# A nanobody against an XRE family transcriptional regulator

The target was an XRE family transcriptional regulator from Allochromatium vinosum.

Target sequence: MLHARLKSARIARDLSQAQVATALDLSQGFVSKLESGDKTPSVELLQKLAKLYEVTESHLLGSTIEGSGDESSGSKTPAEIIALLLDPNLPSGLRALAEDPTINALKITLQEWRMLCSIALPREIDKAGYIQILLAIRGVLGS

Starting nanobody, numbered sequentially like the target: QVQLVESGGGLVQPGRSLRLSCAASGYTLSGKLVAWYRQAPGKQRELVASILHGDMISYADSVKGRFTISRDNGKNTVYLQMNSLKPEDTAVYYCNVDSGEYWGQGTQVTVSS

The predicted pose of the binder on its target:
């Protein structure tokens, strides 16, 4: 939920609602309504909030699976994914998935990459097989 | 037939800069995970920098803020810009693709006063 992520990101930066309001030329009451879900930020305001909180807009919009929303730092997530993909034992189908730029639409999270990398299979499967596994995992864990 | 050719190494004084190139033939670098490694004499090879699509870049802590990796898909080449070089950066630098399957022959970087 966007409003909950806004609150979490503010708290993670050790900022008060008043400090955020001052920084962005808003009222504290308006910041409170953004965090309660009574108001939705514009695209422009979302961008300012992401910059202030030092997170991505994608992080605020919820590209992660619920139940693992304690991802550490948004600025370190690409490096952690790359570290998984540099494993010399990485299956070729999983490398092909990672190197396909169209998978950005899937918004695969660090936790999902970790799960895919941990799967031991009796034979290699291709990129499409890994997409089927990802979708099955998402089906079991959520919407 | 895949071939990677590193170039741009040399002998430089501390504090100076070099730009390394990794040019590929028989292999398209666009979208691929490309990594720079270095190996000093008597040391194990270590990861220096890596690049994947979508601005996914990683650096070793020892080079953060000094080195920049980039890609030119039109030239099928990956670069490593090395600024503020230190004697401890002295090594043979290798580019790698396909998680260790393809390597170049390496280019020597020596940082010495």
């Amino acid at each position: 939920m966007l409003h909950a992520r806004l609150k979490s990101a503010r708290i993670a930066r050790d900022l008060s609602q008043a400090q955020v309001a001052t920084a962005l030329d808003l009222s504290q009451g308006f910041v409170s309504k953004l965090e309660s879900g009574d108001k939705t930020p514009s695209v422009e305001l979302l961008q300012k909030l992401a910059k202030l909180y030092e997170v991505t807009e994608s992080h605020l919009l919820g590209s992660t699976i619920e139940g693992s929303g304690d991802e550490s730092s948004g600025s370190k997530t690409p490096a952690e994914i790359i570290a998984l993909l540099l494993d010399p034992n990485l299956p070729s189908g999983l490398r092909a998935l990672a190197e396909d730029p169209t998978i950005n639409a899937l918004k695969i999270t660090l936790q999902e990459w970790r799960m895919l990398c941990s799967i031991a299979l009796p034979r290699e499967i291709d990129k499409a097989g890994y997409i089927q596994i990802l979708l099955a995992i998402r089906g079991v864990l959520g919407s | 037939q895949v071939q990677l050719v590193e170039s741009g190494g040399g002998l430089v004084q501390p504090g100076r800069s070099l730009r390394l190139s990794c040019a590929a033939s028989g292999y398209t670098l666009s979208g691929k995970l490309v990594a720079w490694y270095r190996q000093a004499p008597g040391k194990q090879r270590e990861l220096v920098a890596s690049i994947l699509h979508g601005d996914m870049i990683s650096y070793a802590d020892s080079v953060k803020g000094r080195f920049t990796i980039s890609r030119d898909n039109g030239k099928n080449t990956v670069y490593l810009q090395m600024n503020s070089l230190k004697p401890e950066d002295t090594a043979v630098y290798y580019c790698n693709v396909d998680s260790g399957e393809y390597w170049g022959q390496g280019t020597q970087v020596t940082v010495s006063s």

All structures and outcomes here were computed rather than measured, with each effect judged by comparing predicted interfaces.

## 1. Phenylalanine in place of Leu33

We begin in the binder's CDR1, where phenylalanine took the place of Leu33. The leucine lay against the target's Leu85 and Leu86, and its backbone hydrogen-bonded to the target's Glu99.

The variant was a poorer predicted binder than the parent sequence. No reliable pose emerged, so we cannot say what the ring touched. Phenylalanine is also hydrophobic, which suggests that shape mattered here.

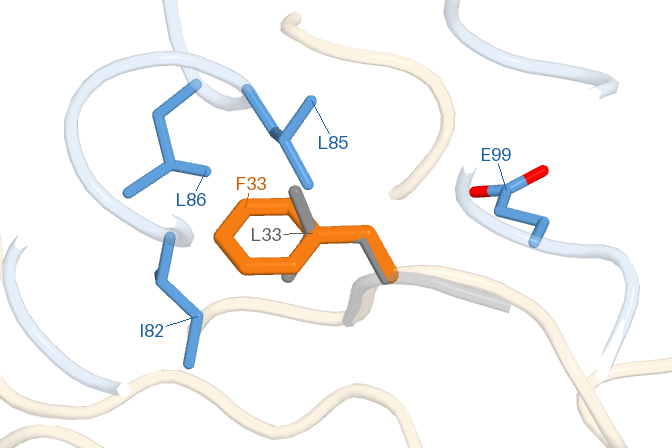
Phenylalanine (orange) in place of Leu33 (gray), with the variant overlaid on the parent pose near target residues Ile82, Leu85, Leu86 and Glu99 (blue). Only one of the repeated predictions is pictured each time, with dashes for its possible hydrogen bonds; some don't hold up in repeat predictions, and the text doesn't count them.

## 2. Phenylalanine in place of Leu52

Over in CDR2, Leu52 rested against the target's Glu99, and this variant put phenylalanine there.

Predicted affinity decreased sharply. The model could not place the binder with confidence, and one plausible reading is that a broad, rigid ring needed more room than the site offered.

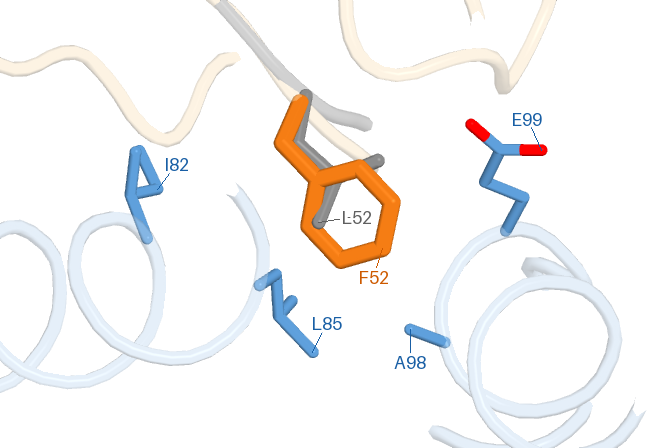
Phenylalanine in place of Leu52, overlaid on the parent pose beside target Ile82, Leu85, Ala98 and Glu99.

## 3. Asparagine in place of His53

One step along CDR2, asparagine replaced His53. The histidine hydrogen-bonded to the backbone of the target's Ala98 and touched Glu99 and Pro101.

The predicted effect was neutral, and the parent sequence stayed. Asn53 still met Pro101, but its hydrogen bond went to the backbone of the target's Asp100. Apparently one backbone partner was about as good as the other.

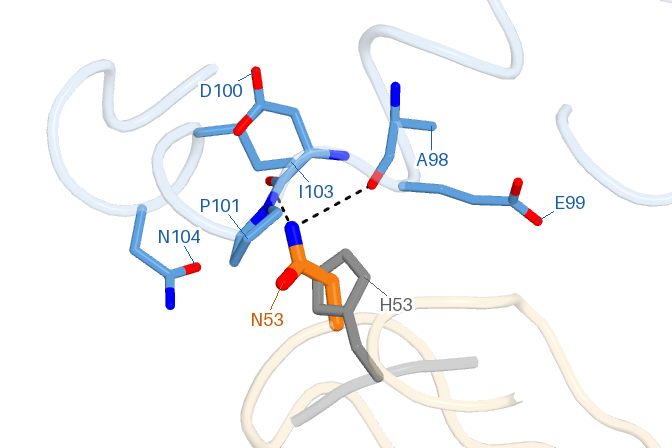
Asparagine in place of His53, near target Ala98, Glu99, Asp100 and Pro101.

## 4. Tyrosine in place of Leu33

Now back to the binder's Leu33, the neighbor of the target's Leu85 and Leu86, this time with tyrosine.

This substitution was expected to hurt a great deal, and it gave no trustworthy pose. Tyrosine adds a hydroxyl to the phenylalanine ring. Fitting that extra length and polarity against hydrophobic side chains may explain the larger loss.

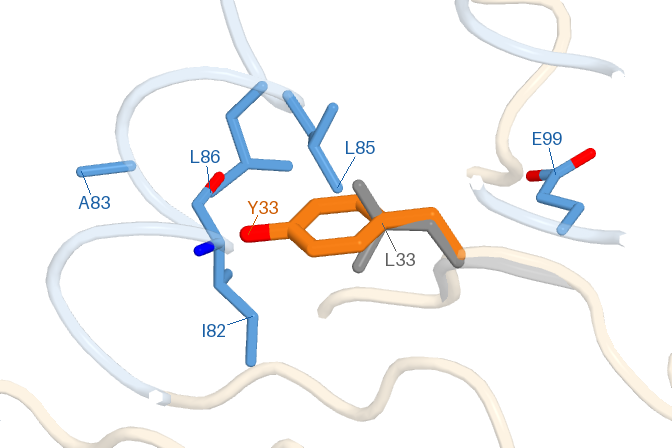
Tyrosine in place of Leu33, overlaid on the parent pose near target Ile82, Leu85, Leu86 and Glu99.

## 5. Proline in place of Met56

Met56, in CDR2, lay across a hydrophobic patch formed by Pro78, Ile81 and Ile82 on a target helix. Here it became proline.

The variant underperformed badly in silico, and its placement was uncertain. Proline lacks methionine's reach, so it probably could not cover the patch. It also restricts the backbone, which may have disturbed the loop.

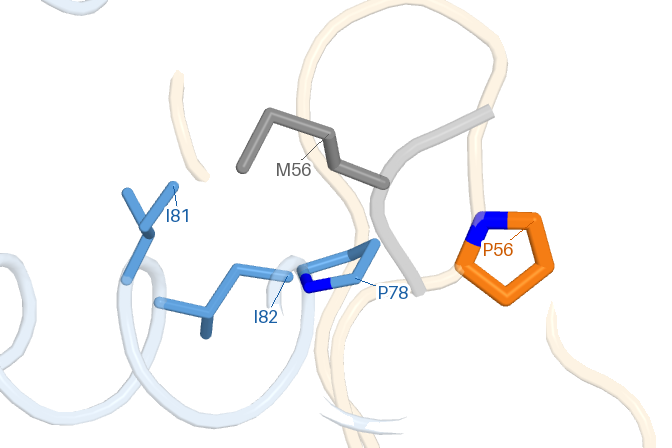
Proline in place of Met56, overlaid on the parent pose by target Pro78, Ile81 and Ile82.

## 6. Tyrosine in place of Leu52

What about tyrosine for the binder's Leu52, next to the target's Glu99?

The predicted effect was strongly negative, with no dependable pose to inspect. A hydroxyl can in principle bond to glutamate, yet tyrosine fared much as phenylalanine had. The bulk they share was the likely problem.

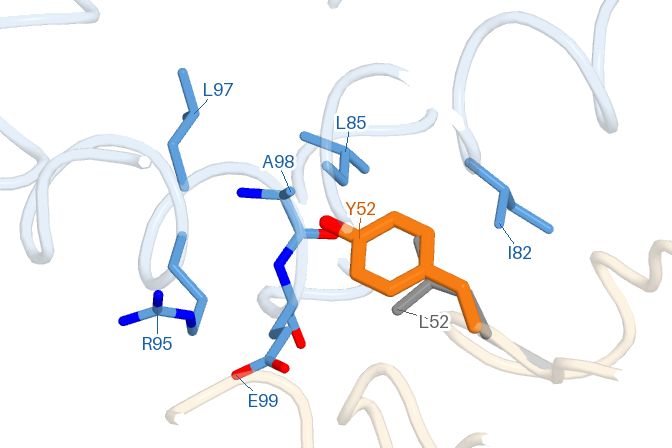
Tyrosine in place of Leu52, overlaid on the parent pose near target Leu85, Arg95, Ala98 and Glu99.

## 7. Valine in place of Met56

Valine came next at the binder's Met56, whose side chain spanned the target's Pro78, Ile81 and Ile82.

The result was a much poorer predicted binder, for which the model settled on no convincing arrangement. Valine is hydrophobic without proline's backbone restriction, but it is short and branches early. Lost reach could account for both results.

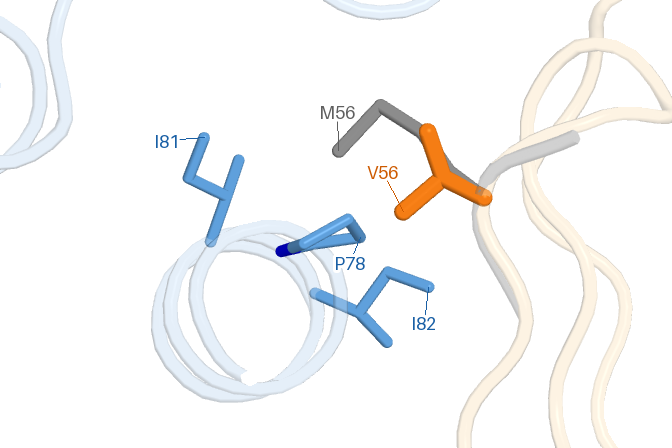
Valine in place of Met56, overlaid on the parent pose facing target Pro78, Ile81 and Ile82.

## 8. Leucine in place of Met56

Leucine, closer to methionine in size, was then tried at position 56, opposite the same Pro78, Ile81 and Ile82 of the target.

Predicted affinity decreased, though less than with valine or proline. The pose was again unreliable. Still, the pattern suggests that leucine restored some reach, while methionine's long, flexible, unbranched chain followed this surface best.

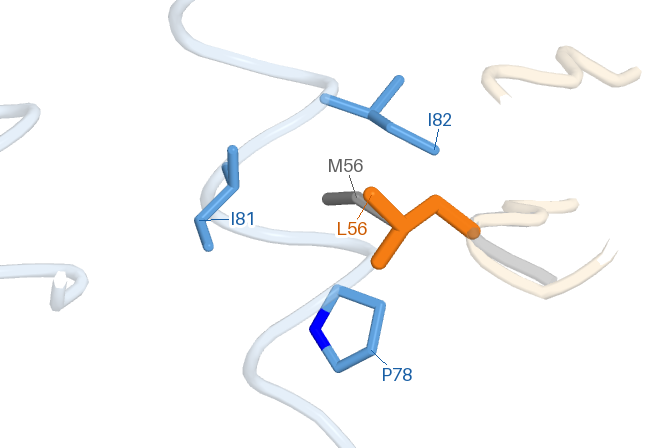
Leucine in place of Met56, overlaid on the parent pose alongside target Pro78, Ile81 and Ile82.

## 9. Isoleucine in place of Leu33

This variant swapped the binder's Leu33, which contacted the target's Leu85 and Leu86, for its isomer isoleucine.

It underperformed in silico and yielded no firm pose. Isoleucine has the same volume as leucine but branches nearer the backbone, so size alone cannot explain all the losses at this position. The site seemed to favor leucine's particular shape. The starting design remained the parent sequence.

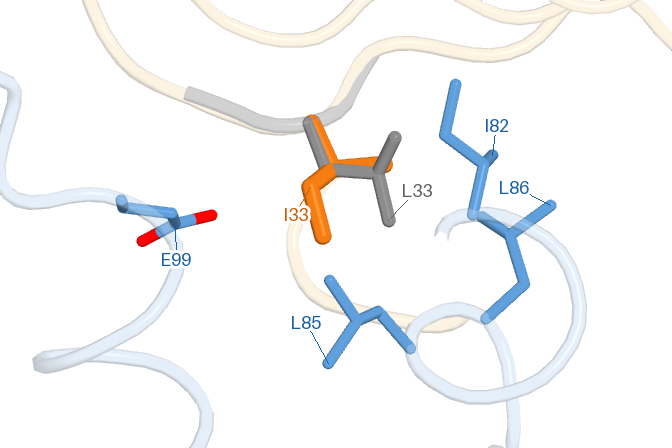
Isoleucine in place of Leu33, near target Ile82, Leu85, Leu86 and Glu99.

## 10. Alanine in place of Gly31

In CDR1, Gly31 only grazed the target's Glu99. Alanine added a methyl group at this spot.

The predicted effect was positive, and the variant became the parent sequence. Ala31 sat against the target's Pro101. Nearby, the binder's Lys32 gained a salt bridge with Glu99, and its His53 came into contact with Asp100. The methyl probably supplied a small hydrophobic contact with the proline ring, and it may also have steadied the loop.

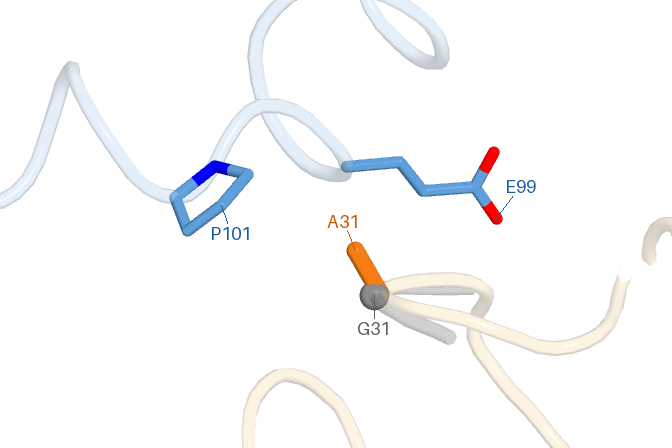
Alanine in place of Gly31, with target Glu99 and Pro101.

## 11. Tyrosine in place of Ser58

With Ala31 on board, tyrosine replaced Ser58, a CDR2 residue touching the target's Ala79.

Predicted affinity decreased steeply, and the binder's position could not be established. Serine lay close to the target helix, so a large ring may simply have had nowhere to go.

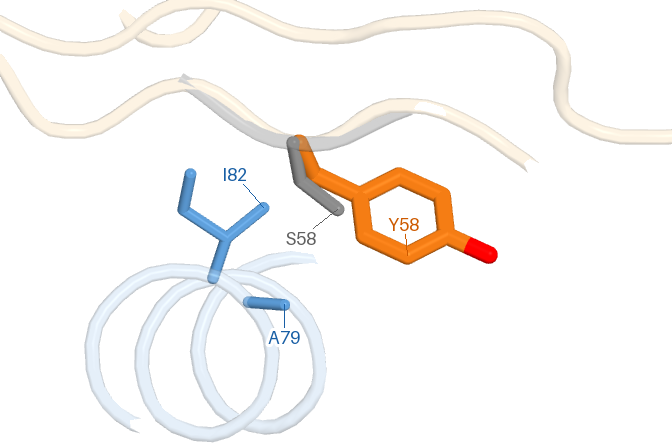
Tyrosine in place of Ser58, overlaid on the parent pose near target Ala79 and Ile82.

## 12. Arginine in place of Asp98

Let us turn to CDR3, where Asp98 formed a salt bridge with the target's Arg95. Substituting arginine reversed the charge.

The variant outperformed the parent sequence in silico and was carried forward. Arg98 hydrogen-bonded to the backbone of the target's Leu86 and lay along Leu86, Pro88 and Arg95. Arginine offers a long aliphatic stem and a tip rich in hydrogen-bond donors. Those contacts may have outweighed the lost salt bridge, since exposed ion pairs often contribute little.

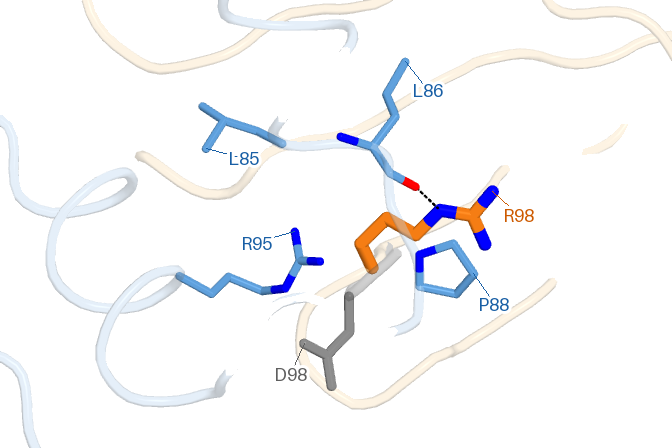
Arginine in place of Asp98, with the earlier binder overlaid on the new pose by target Leu85, Leu86, Pro88 and Arg95.

## 13. Aspartate in place of Ser99

Next door, aspartate replaced the binder's Ser99. In the starting design this serine had hydrogen-bonded to the target's Arg95 and the backbone of Leu85, but by now it only brushed the target's Arg95 and Glu99.

Predicted affinity was essentially unchanged, so serine was retained. Asp99 rested against Arg95, while bringing its negative charge near the target's Glu99. Attraction and repulsion may have roughly cancelled.

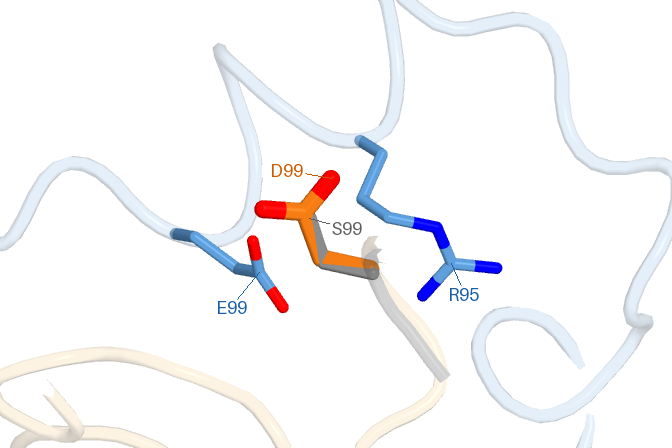
Aspartate in place of Ser99, with the earlier binder overlaid on the new pose near target Arg95 and Glu99.

## 14. Alanine in place of Ser50

Ser50, in CDR2, made only glancing contact with the target's Ile82 and Leu86. Alanine removed its hydroxyl.

The substitution was expected to help, and it joined Ala31 and Arg98 in the parent sequence. Ala50 merely skimmed Ile82, so the contacts do not explain the gain. Perhaps a methyl suited these hydrophobic surroundings better than a polar group.

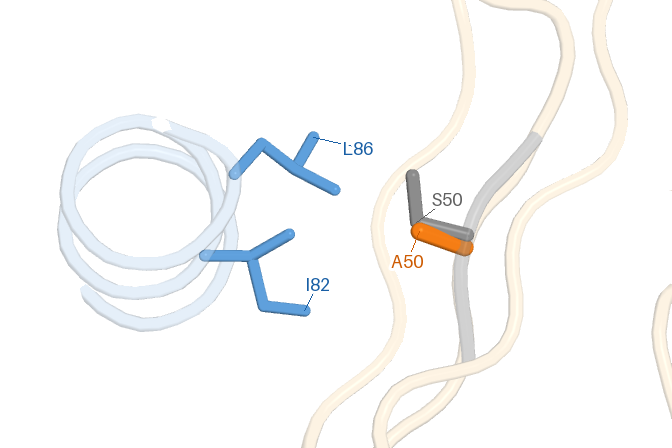
Alanine in place of Ser50, near target Ile82 and Leu86.

## 15. Arginine in place of Ser30 and glutamine in place of Ser99

Here two binder substitutions came together. Arginine replaced Ser30 in CDR1, which had no consistent target contact, and glutamine replaced Ser99 in CDR3, which lightly touched the target's Arg95.

This was a better predicted binder, and both substitutions were kept. Arg30 found no stable partner on the target. Gln99 hydrogen-bonded to the backbone of the target's Leu85 and nestled against Leu86, Asp87, Leu90 and Arg95. A longer, neutral side chain plausibly reached further than serine without aspartate's charge conflict. But neither substitution was tested alone, so we cannot assign the credit.

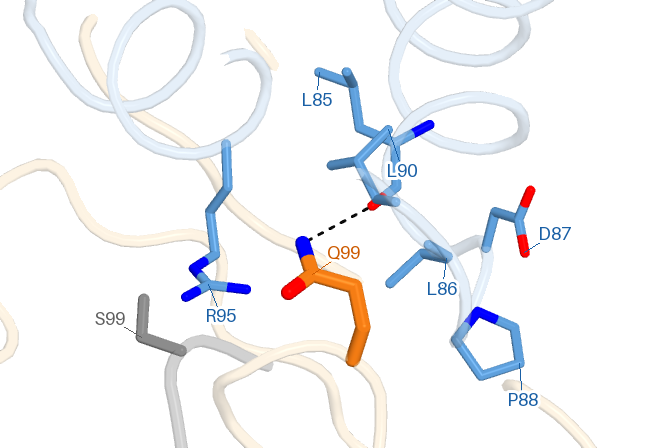
Glutamine in place of Ser99, with the earlier binder overlaid on the new pose among target Leu85, Leu86, Asp87, Leu90 and Arg95.

## What this target wants from a binder

That last variant was the best overall, carrying Arg30, Ala31, Ala50, Arg98 and Gln99. It was a far better predicted binder than the starting design, and its interface was modelled with confidence.

Final sequence: QVQLVESGGGLVQPGRSLRLSCAASGYTLRAKLVAWYRQAPGKQRELVAAILHGDMISYADSVKGRFTISRDNGKNTVYLQMNSLKPEDTAVYYCNVRQGEYWGQGTQVTVSS

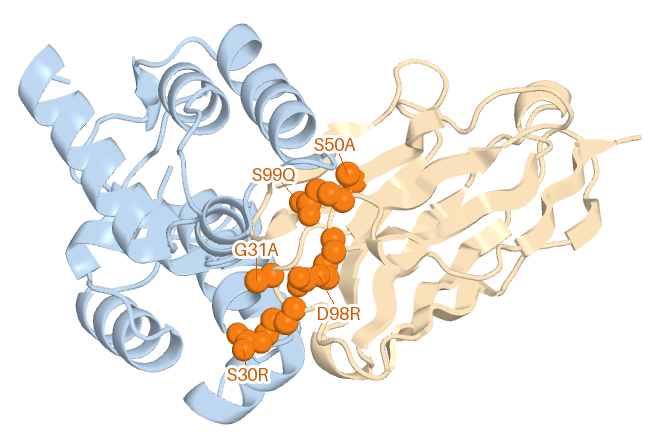
The whole final complex, with the target in pale blue, the binder in pale orange and the side chains that differ from the start as orange spheres.

So what did the predictions favor? First came well-fitted aliphatic side chains. The binder's Leu33 met the target's Leu85 and Leu86, with framework Leu47 also on Leu86. Its Met56 covered Pro78, Ile81 and Ile82, and its Leu52 sat against Ala98 and Glu99. Every replacement tried at 33, 52 and 56 lowered predicted affinity.

Second, the predictions favored small residues around that core: alanine at binder position 31 against the target's Pro101, alanine at 50 near Ile82, and serine at 58 by Ala79 and Ile82.

Third, they favored polar side chains able to reach the target's backbone. Histidine and asparagine served about equally at binder position 53, and glutamine at 99 bonded to Leu85, though it was only tested alongside Arg30. Arginine was preferred to aspartate at 98, but the reason remained uncertain: in the final model its earlier contacts had faded, leaving its charge near the target's Arg95.

What to avoid, on these predictions, is an aromatic ring at binder position 33, 52 or 58, a shorter or branched side chain at 56, and even a swap as conservative as isoleucine at 33.